Scientist: How does an antibody cover a hydrophobic patch of helices while also satisfying the arginines beside it? That is the problem at this site on an archaeal ArnR1-like winged helix-turn-helix domain-containing protein.

Target: MAAGYRTHVSIIADILSTAKQYSYEGYDSGATVTHLIRKANVPYQRLSSIVSTLTQSGLLYENSAKYKISEKGIEFLKAYSEFKEFAESFGLKI

Starting antibody Fv: VH: QVQLVQSGAEVKKPGSSVKVSCKASGGFFLFWSIHWVRQAPGQGLEWMGEIVIFFDKADYNQRFKGRVTITADESTSTAYMELSSLRSEDTAVYYCARILLFLFMHALDIWGQGTLVTVSS VL: DIVMTQTPLSLSVTPGQPASISCRSSQSLVDEDGKTLLHWYLQKPGQSPQLLIYEVSNRYSGVPDRFSGSGSGTDFTLKISRVEAEDVGVYYCMQSVQLPFTFGQGTKLEIK

Structure prediction before any mutation:
Amino acid sequence: MAAGYRTHVSIIADILSTAKQYSYEGYDSGATVTHLIRKANVPYQRLSSIVSTLTQSGLLYENSAKYKISEKGIEFLKAYSEFKEFAESFGLKI
Amino acid sequence: QVQLVQSGAEVKKPGSSVKVSCKASGGFFLFWSIHWVRQAPGQGLEWMGEIVIFFDKADYNQRFKGRVTITADESTSTAYMELSSLRSEDTAVYYCARILLFLFMHALDIWGQGTLVTVSS
Amino acid sequence: DIVMTQTPLSLSVTPGQPASISCRSSQSLVDEDGKTLLHWYLQKPGQSPQLLIYEVSNRYSGVPDRFSGSGSGTDFTLKISRVEAEDVGVYYCMQSVQLPFTFGQGTKLEIK
Repeated sequence: MAAGYRTHVSIIADILSTAKQYSYEGYDSGATVTHLIRKANVPYQRLSSIVSTLTQSGLLYENSAKYKISEKGIEFLKAYSEFKEFAESFGLKI
Repeated sequence: QVQLVQSGAEVKKPGSSVKVSCKASGGFFLFWSIHWVRQAPGQGLEWMGEIVIFFDKADYNQRFKGRVTITADESTSTAYMELSSLRSEDTAVYYCARILLFLFMHALDIWGQGTLVTVSS
Repeated sequence: DIVMTQTPLSLSVTPGQPASISCRSSQSLVDEDGKTLLHWYLQKPGQSPQLLIYEVSNRYSGVPDRFSGSGSGTDFTLKISRVEAEDVGVYYCMQSVQLPFTFGQGTKLEIK
């Protein structure tokens, strides 16, 4: 039941990266669910669970069904990028 | 080296609480989940709960009915498990263990040394 | 909760002989990504559990190749091709497909 955030962290990174792409100043900025589904390539119910977890944990801000990346979400992406580079230096794909 | 080091053994009276620490080393702690598993003398392993470090999100085995609290301090790479309203049946060795969330293993690959908690009158 | 049932609960093996331990789950251990999240641990006397096999059949780093895992669906097996004295302890299967994680009762392996 709490499986959404147990998803491989690359899916989380894709969601946050998409939200970052649409996080600009303006009334209707923010990624829609359609933007997120297209990038993450997971079923809607699975995506919805992950997004709820990310919002509750402060990695995303939600306003009127649009999602913007938070400062904590940007920190996640930076840490993920550093770990990915480290893992790839040993031949691991993540 | 990935390592989990737990706090020392404790002797407690019924009705009190115990808080066990689990200090991690080895890097990338943000991408770990820390799990707590206990083992009563001569018994098997029982999963108590977890915390996913980056999300600061804990989930618990309902068998403990809110008596367990799991927290983490990212700055010290330390997780904690607190068990309240102790009973003699809570006498056990308490282990912490990790899952590295980047890998598809989803298995507890690194374990702490265990902490004996004895609850007696 | 997913119930994990091990058989036998104890076994006594002459050194050099094979051993086989069964684990059955009350429901499928296949996750949303198609992985089967069944793992095997060994707890040697006086030690913490250590991971032997993850995801049914993958040996964890440093685990000798005399250990192998197999199975699918709800039926799983751990085999030791030639038991050595250092293999004594209690073997547990565990599922991590859903919370709470659950372990089998354990199988105590002893040397005759």

Colleague: Every structure and outcome here is a computed prediction, with no binding measurements behind it. HC and LC mark the antibody's heavy and light chains, each numbered sequentially, and residues without a chain label are the target's. Each candidate is compared with the working design, the best so far.

Scientist: HC F104 has no steady target contact, while LC E32 forms a salt bridge with R46. Which way does predicted affinity move with HC F104H/LC E32Q?

Colleague: Sharply downward. No reliable bound arrangement emerges. Glutamine lacks the charge that pairs with R46, a plausible cost, but the two substitutions cannot be separated.

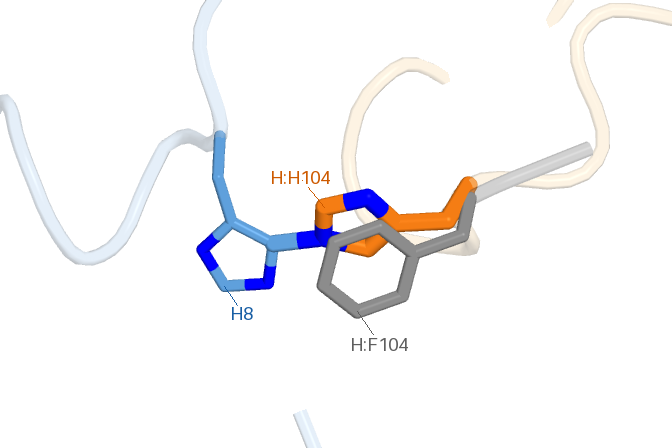
HC F104H beside target H8, with the old side chain gray, the new one orange and the target blue. These views use one predicted model apiece and draw its polar contacts as dashes; the description keeps to bonds found in a majority of the models.

Scientist: HC F55 rests against Y5, L54, S57 and L59. Is HC F55E/HC F104S predicted to bind more strongly?

Colleague: No, it appears to bind more weakly. Its placement is uncertain, though putting a carboxylate among largely nonpolar neighbours is probably costly. The serine may contribute too.

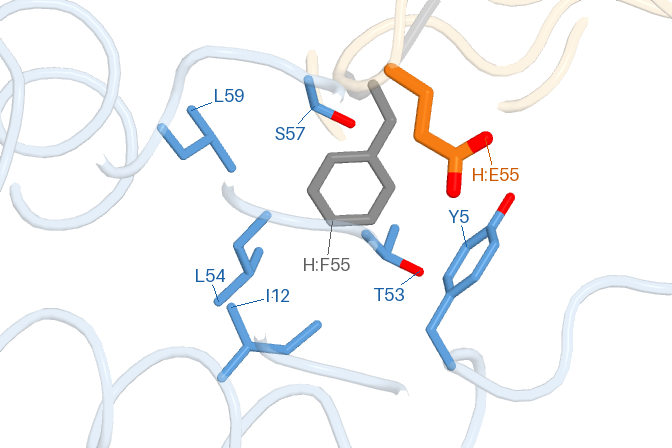
HC F55E with target Y5, I12, T53, L54, S57 and L59.

Scientist: HC L30 only grazes A79. Would you label HC L30W a predicted gain, loss or neutral?

Colleague: Neutral, so leucine stays. Tryptophan reaches K72, E75, F76 and A79, but touching more surface brings no evident benefit.

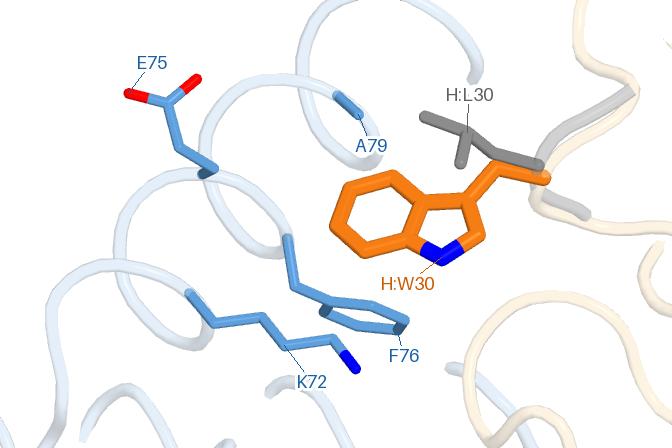
HC L30W with target K72, E75, F76 and A79.

Scientist: HC F28, in the first heavy-chain binding loop, lies against F83 and F86. Predict how HC F28M shifts affinity.

Colleague: Downward; affinity likely drops. The new contacts are uncertain, but flexible methionine may match those two aromatic rings less well than a flat ring does.

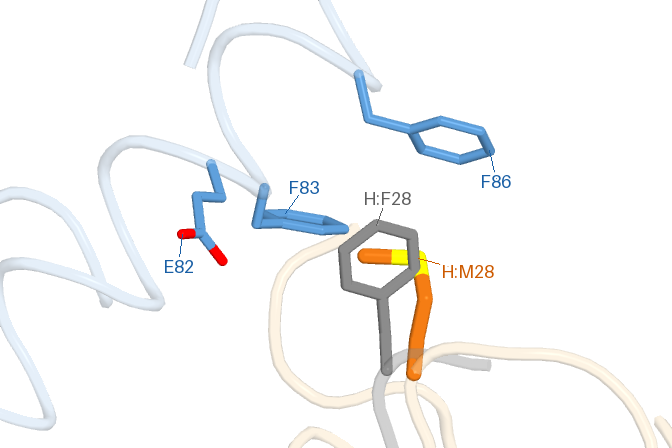
HC F28M with target E82, F83 and F86.

Scientist: HC L101 has no consistent partner, and LC E32 pairs with R46. Suppose HC L101I/LC E32D were present. Would this be a poorer binder?

Colleague: Yes, it is predicted to be poorer. There is no dependable structure to explain why. Aspartate keeps the charge but may not reach R46 as well, or isoleucine's branching may disturb the third heavy-chain loop.

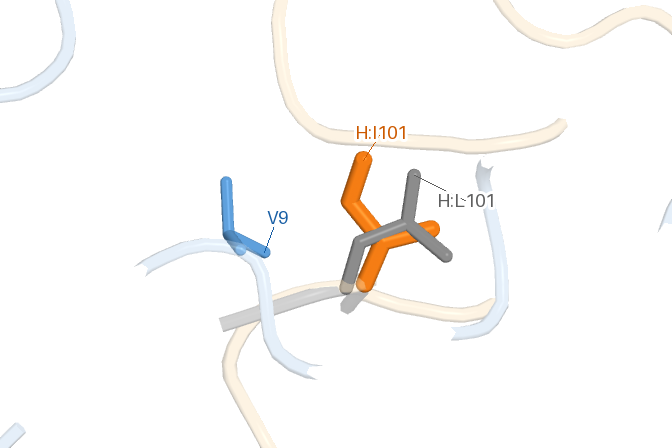
HC L101I with target V9.

Scientist: HC E50 makes a hydrogen bond to Y5 and a salt bridge to R6. Where does modelled affinity go with HC E50R/LC E32Y, which also replaces that partner of R46?

Colleague: Far downward. The complex is poorly defined. Two acids that face arginines disappear and a positive charge arrives near R6, so an electrostatic mismatch is the likely reason.

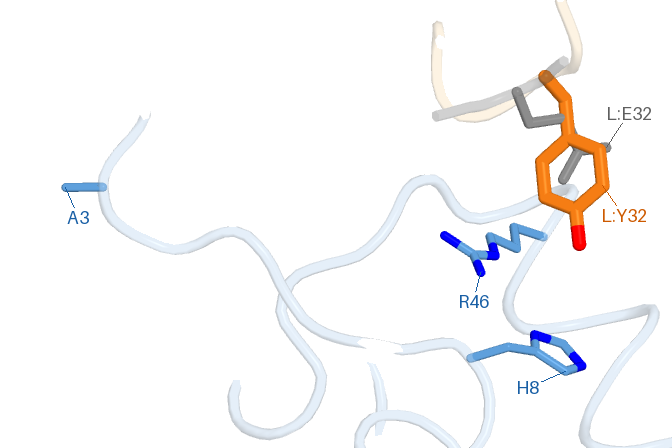
LC E32Y with target A3, H8 and R46.

Scientist: HC F102, in the third heavy-chain loop, touches V9 and F83. Is HC F102P expected to bind more strongly?

Colleague: Yes, much more strongly in the prediction, and it becomes the working design. Proline touches V9, Y80 and F83. The antibody also shifts on the target, bringing HC F54 against V9 and taking HC F55 off Y5. Proline restricts the backbone, so it may favor a loop shape that seats the whole interface better.

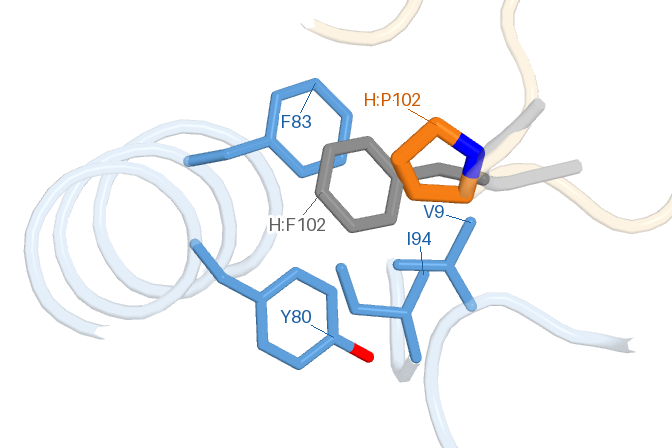
HC F102P with target V9, Y80, F83 and I94.

Scientist: HC F104 now leans on H8, and LC S96 just brushes Y5 and R6. Is HC F104D/LC S96W a gain, a loss or neutral?

Colleague: A predicted gain, and both substitutions carry forward. Tryptophan lies against R6 and T7, aspartate has no steady partner, and HC L103 loses contact with F83. The broad ring may usefully cover the arginine, or the acid may suit this positively charged region; neither is tested alone.

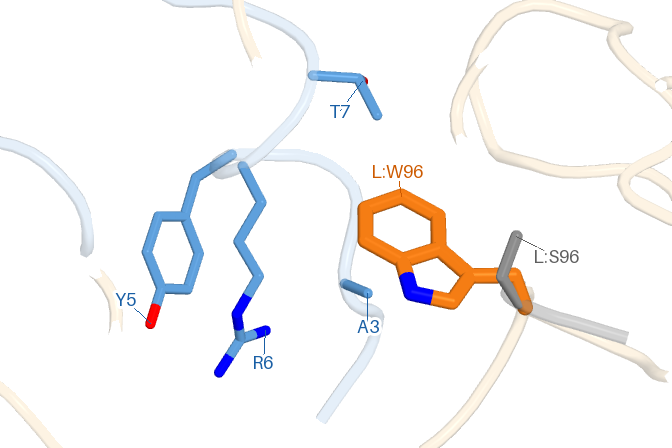
LC S96W with target A3, Y5, R6 and T7.

Scientist: HC F54, in the second heavy-chain loop, nestles among V9, I12 and F76. What shift in affinity do you predict for HC F54I?

Colleague: Downward; affinity likely drops steeply. Isoleucine keeps only the F76 contact. Being hydrophobic seems insufficient here, probably because it takes the longer ring to span these residues.

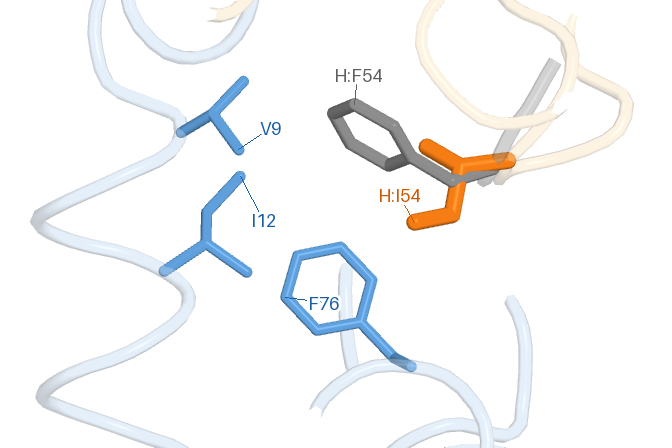
HC F54I with target V9, I12 and F76.

Scientist: HC P102 currently sits against V9 and F83. Would HC P102M make a poorer binder?

Colleague: Yes, a far poorer one by prediction. Methionine touches V9, Y80 and F83, while HC F28 loses E82. The local contacts hardly explain such a fall, which hints that backbone shape matters.

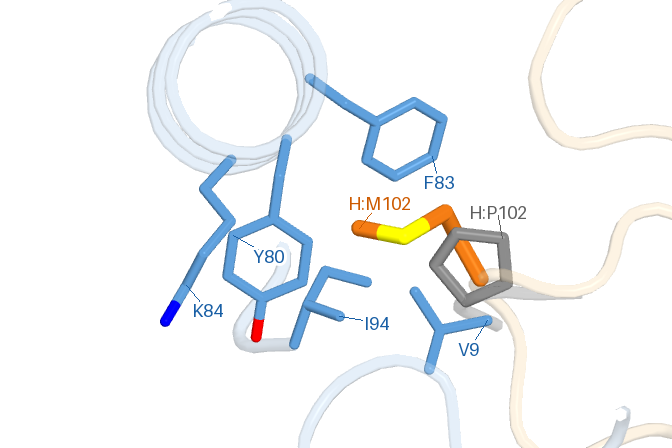
HC P102M with target V9, Y80, F83, K84 and I94.

Scientist: At that same spot against V9 and F83, which direction does affinity take with HC P102Y?

Colleague: Predicted affinity falls a long way. No binding geometry is trustworthy for this candidate. Phenylalanine, methionine and tyrosine all trail proline, suggesting that its compactness or rigidity counts for more than hydrophobic bulk.

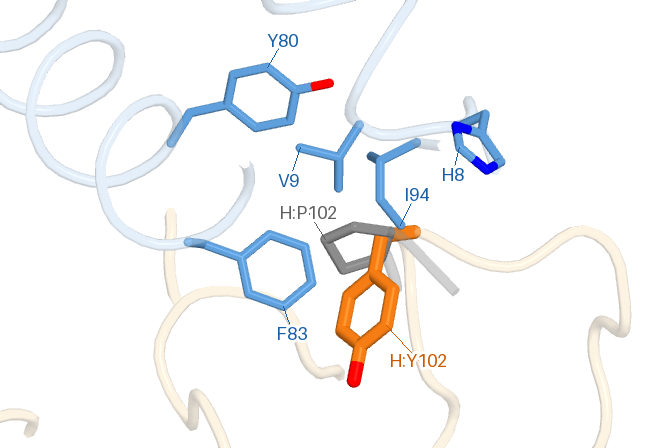
HC P102Y with target H8, V9, Y80, F83 and I94.

Scientist: HC V52 skims R6, and LC V97 shares a backbone-to-backbone hydrogen bond with A3. Is HC V52A/LC V97L predicted to bind more tightly?

Colleague: No, it appears much weaker. Alanine makes no steady contact, and leucine only grazes A3, without the hydrogen bond. HC F31 and HC F54 lose V9, with the latter moving toward L59 and K72, and HC F28 loses E82. One or both valines may help position the surrounding loops.

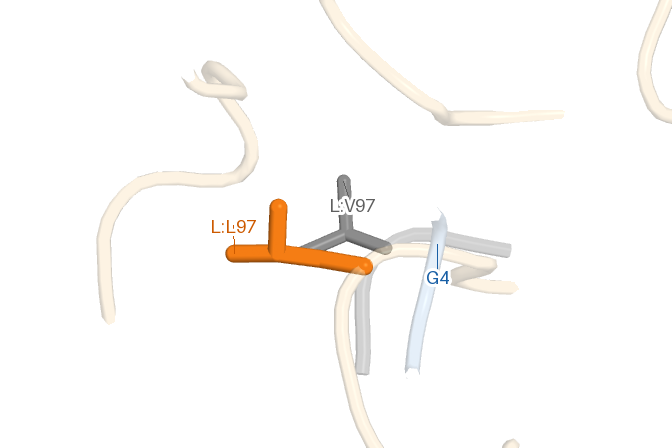
LC V97L with target G4.

Scientist: HC H106 rests on T7, with HC V52 still at the edge of R6. How would you label HC V52Q/HC H106F for binding?

Colleague: A large predicted loss. Glutamine finds no stable partner, and phenylalanine meets R6 and H8 instead of T7. Those contacts leave the cause unclear. Both candidates that replace HC V52 fare badly, but each carries a second substitution.

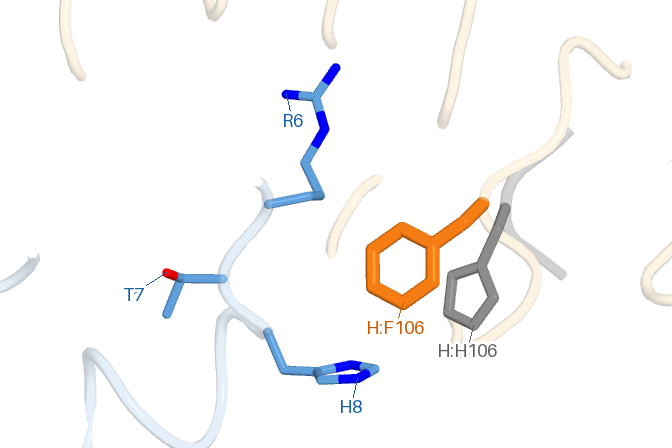
HC H106F with target R6, T7 and H8.

Scientist: HC F28 contacts E82, F83 and F86, while LC E32 lies along R46 and pairs with its charge. Predict the direction for HC F28P/LC E32L.

Colleague: Downward; affinity likely falls greatly. The antibody has no convincing placement. Giving up an aromatic contact and a salt bridge together probably loosens two separate parts of the interface.

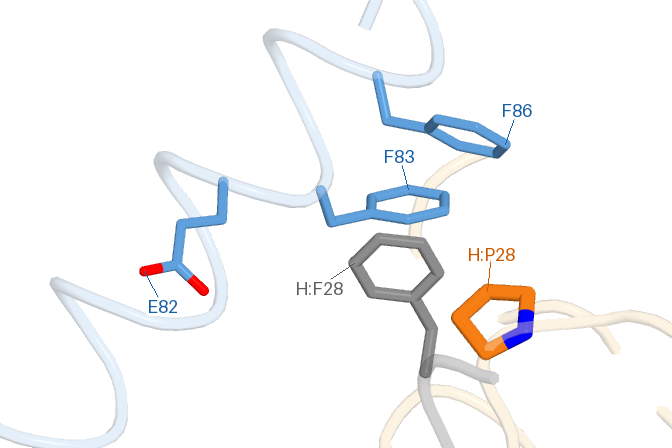
HC F28P with target E82, F83 and F86.

Scientist: HC L30 still scarcely reaches A79, and HC F55 touches Y5, I12, T53, L54, S57 and L59. Suppose we have HC L30Y/HC F55L. Does binding suffer?

Colleague: No, it is predicted to improve, and both join the working design. Tyrosine lies against F76 and A79 and hydrogen-bonds to the F76 backbone. Leucine keeps Y5, T53 and S57, adding a hydrogen bond from its backbone to S57. Elsewhere, HC F54 trades V9 for L59, HC K57 reaches T53, and HC F28 loses E82. The new hydrogen bonds may outweigh the lost packing, though the credit belongs to the pair.

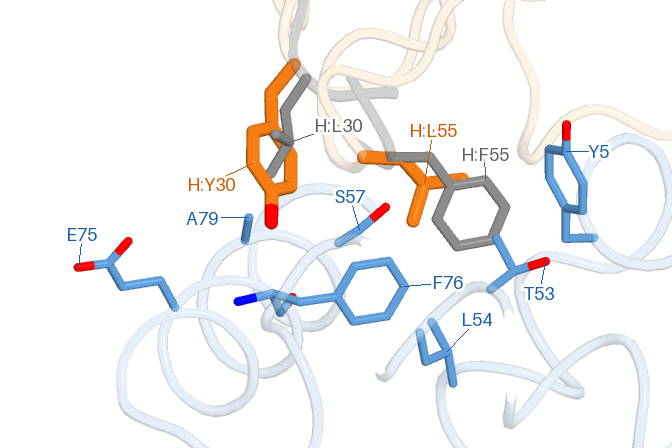
HC L30Y/HC F55L with target Y5, T53, L54, S57, E75, F76 and A79.

Scientist: LC W96 covers R6 and T7. Which way does computed affinity move with LC W96R?

Colleague: It stays about where it is, so tryptophan remains. Arginine loses that packing and puts a like charge near R6. The contacts do not explain this tolerance, and it cautions against treating the tryptophan as essential.

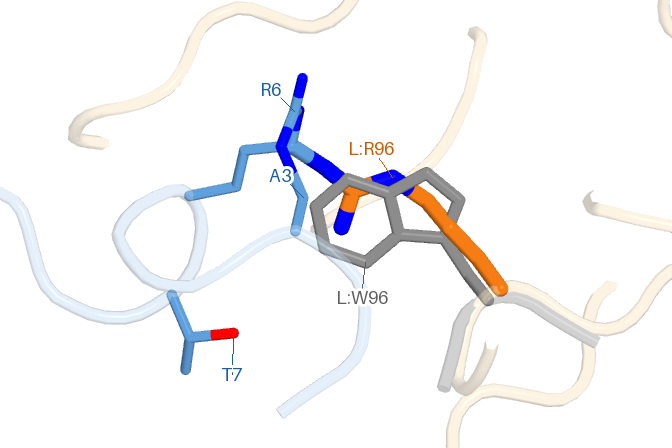
LC W96R with target A3, R6 and T7.

Scientist: HC F28 meets F83 and F86, and HC H106 meets T7. Is HC F28H/HC H106D predicted to bind more strongly?

Colleague: No, it appears comparable, and neither substitution is kept. Histidine preserves both aromatic contacts. Aspartate forms a salt bridge with R6 while HC E50 loses its own, so one pairing may simply replace another. HC F54 gains T7 and V9, HC L101 gains T7, and HC L55 loses Y5.

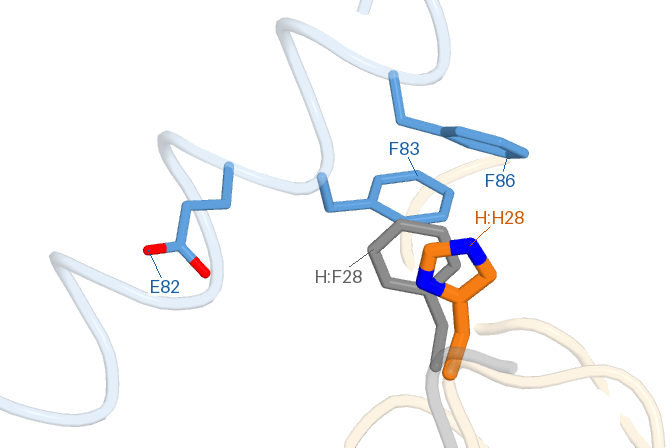
HC F28H with target E82, F83 and F86.

Scientist: Which design ranks highest overall?

Colleague: The one carrying HC L30Y/HC F55L/HC F102P/HC F104D/LC S96W. It is predicted to bind far better than the start, and its interface is modelled with confidence.

Final design: VH: QVQLVQSGAEVKKPGSSVKVSCKASGGFFYFWSIHWVRQAPGQGLEWMGEIVIFLDKADYNQRFKGRVTITADESTSTAYMELSSLRSEDTAVYYCARILLPLDMHALDIWGQGTLVTVSS VL: DIVMTQTPLSLSVTPGQPASISCRSSQSLVDEDGKTLLHWYLQKPGQSPQLLIYEVSNRYSGVPDRFSGSGSGTDFTLKISRVEAEDVGVYYCMQWVQLPFTFGQGTKLEIK

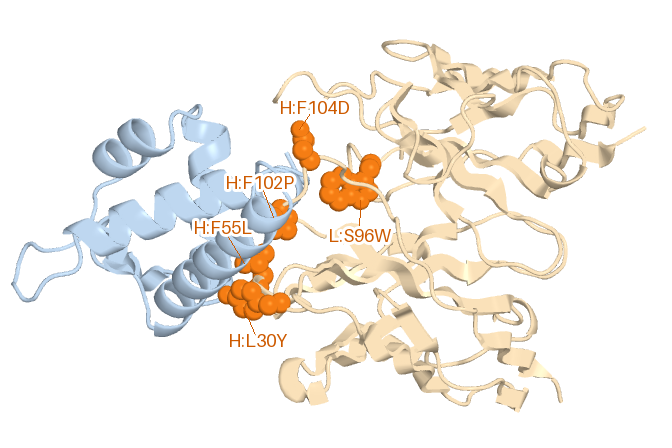
The whole final complex, with the target pale blue, the antibody pale orange and the side chains that differ from the start as orange spheres.

Scientist: What does this target want from a binder, then?

Colleague: The predictions favor rings over its hydrophobic helices: HC F28 on F83 and F86, HC F31 across F76, A79, Y80 and F83, and HC F54 among I12, L59 and F76. The clearest single preference is proline at HC 102, which meets F83 alongside HC L100 and HC L103. HC Y30 and HC L55 are favored together, combining packing with hydrogen bonds.

Around the arginines, the favored design places acids: HC E50 and HC D59 at R6, and LC E32 and LC D33 at R46. Every candidate that replaces LC E32 ranks lower, though none changes it alone. There is more latitude at LC 96, and histidine can serve as the ring at HC 28, at least alongside HC H106D.

The predictions argue against bulky replacements for HC P102, trading the ring for isoleucine at HC 54 or methionine at HC 28, and removing the acids that face the arginines without replacement. More tentatively, since the evidence comes from paired substitutions, they favor keeping charge out of HC 55 and leaving HC V52 and LC V97 alone.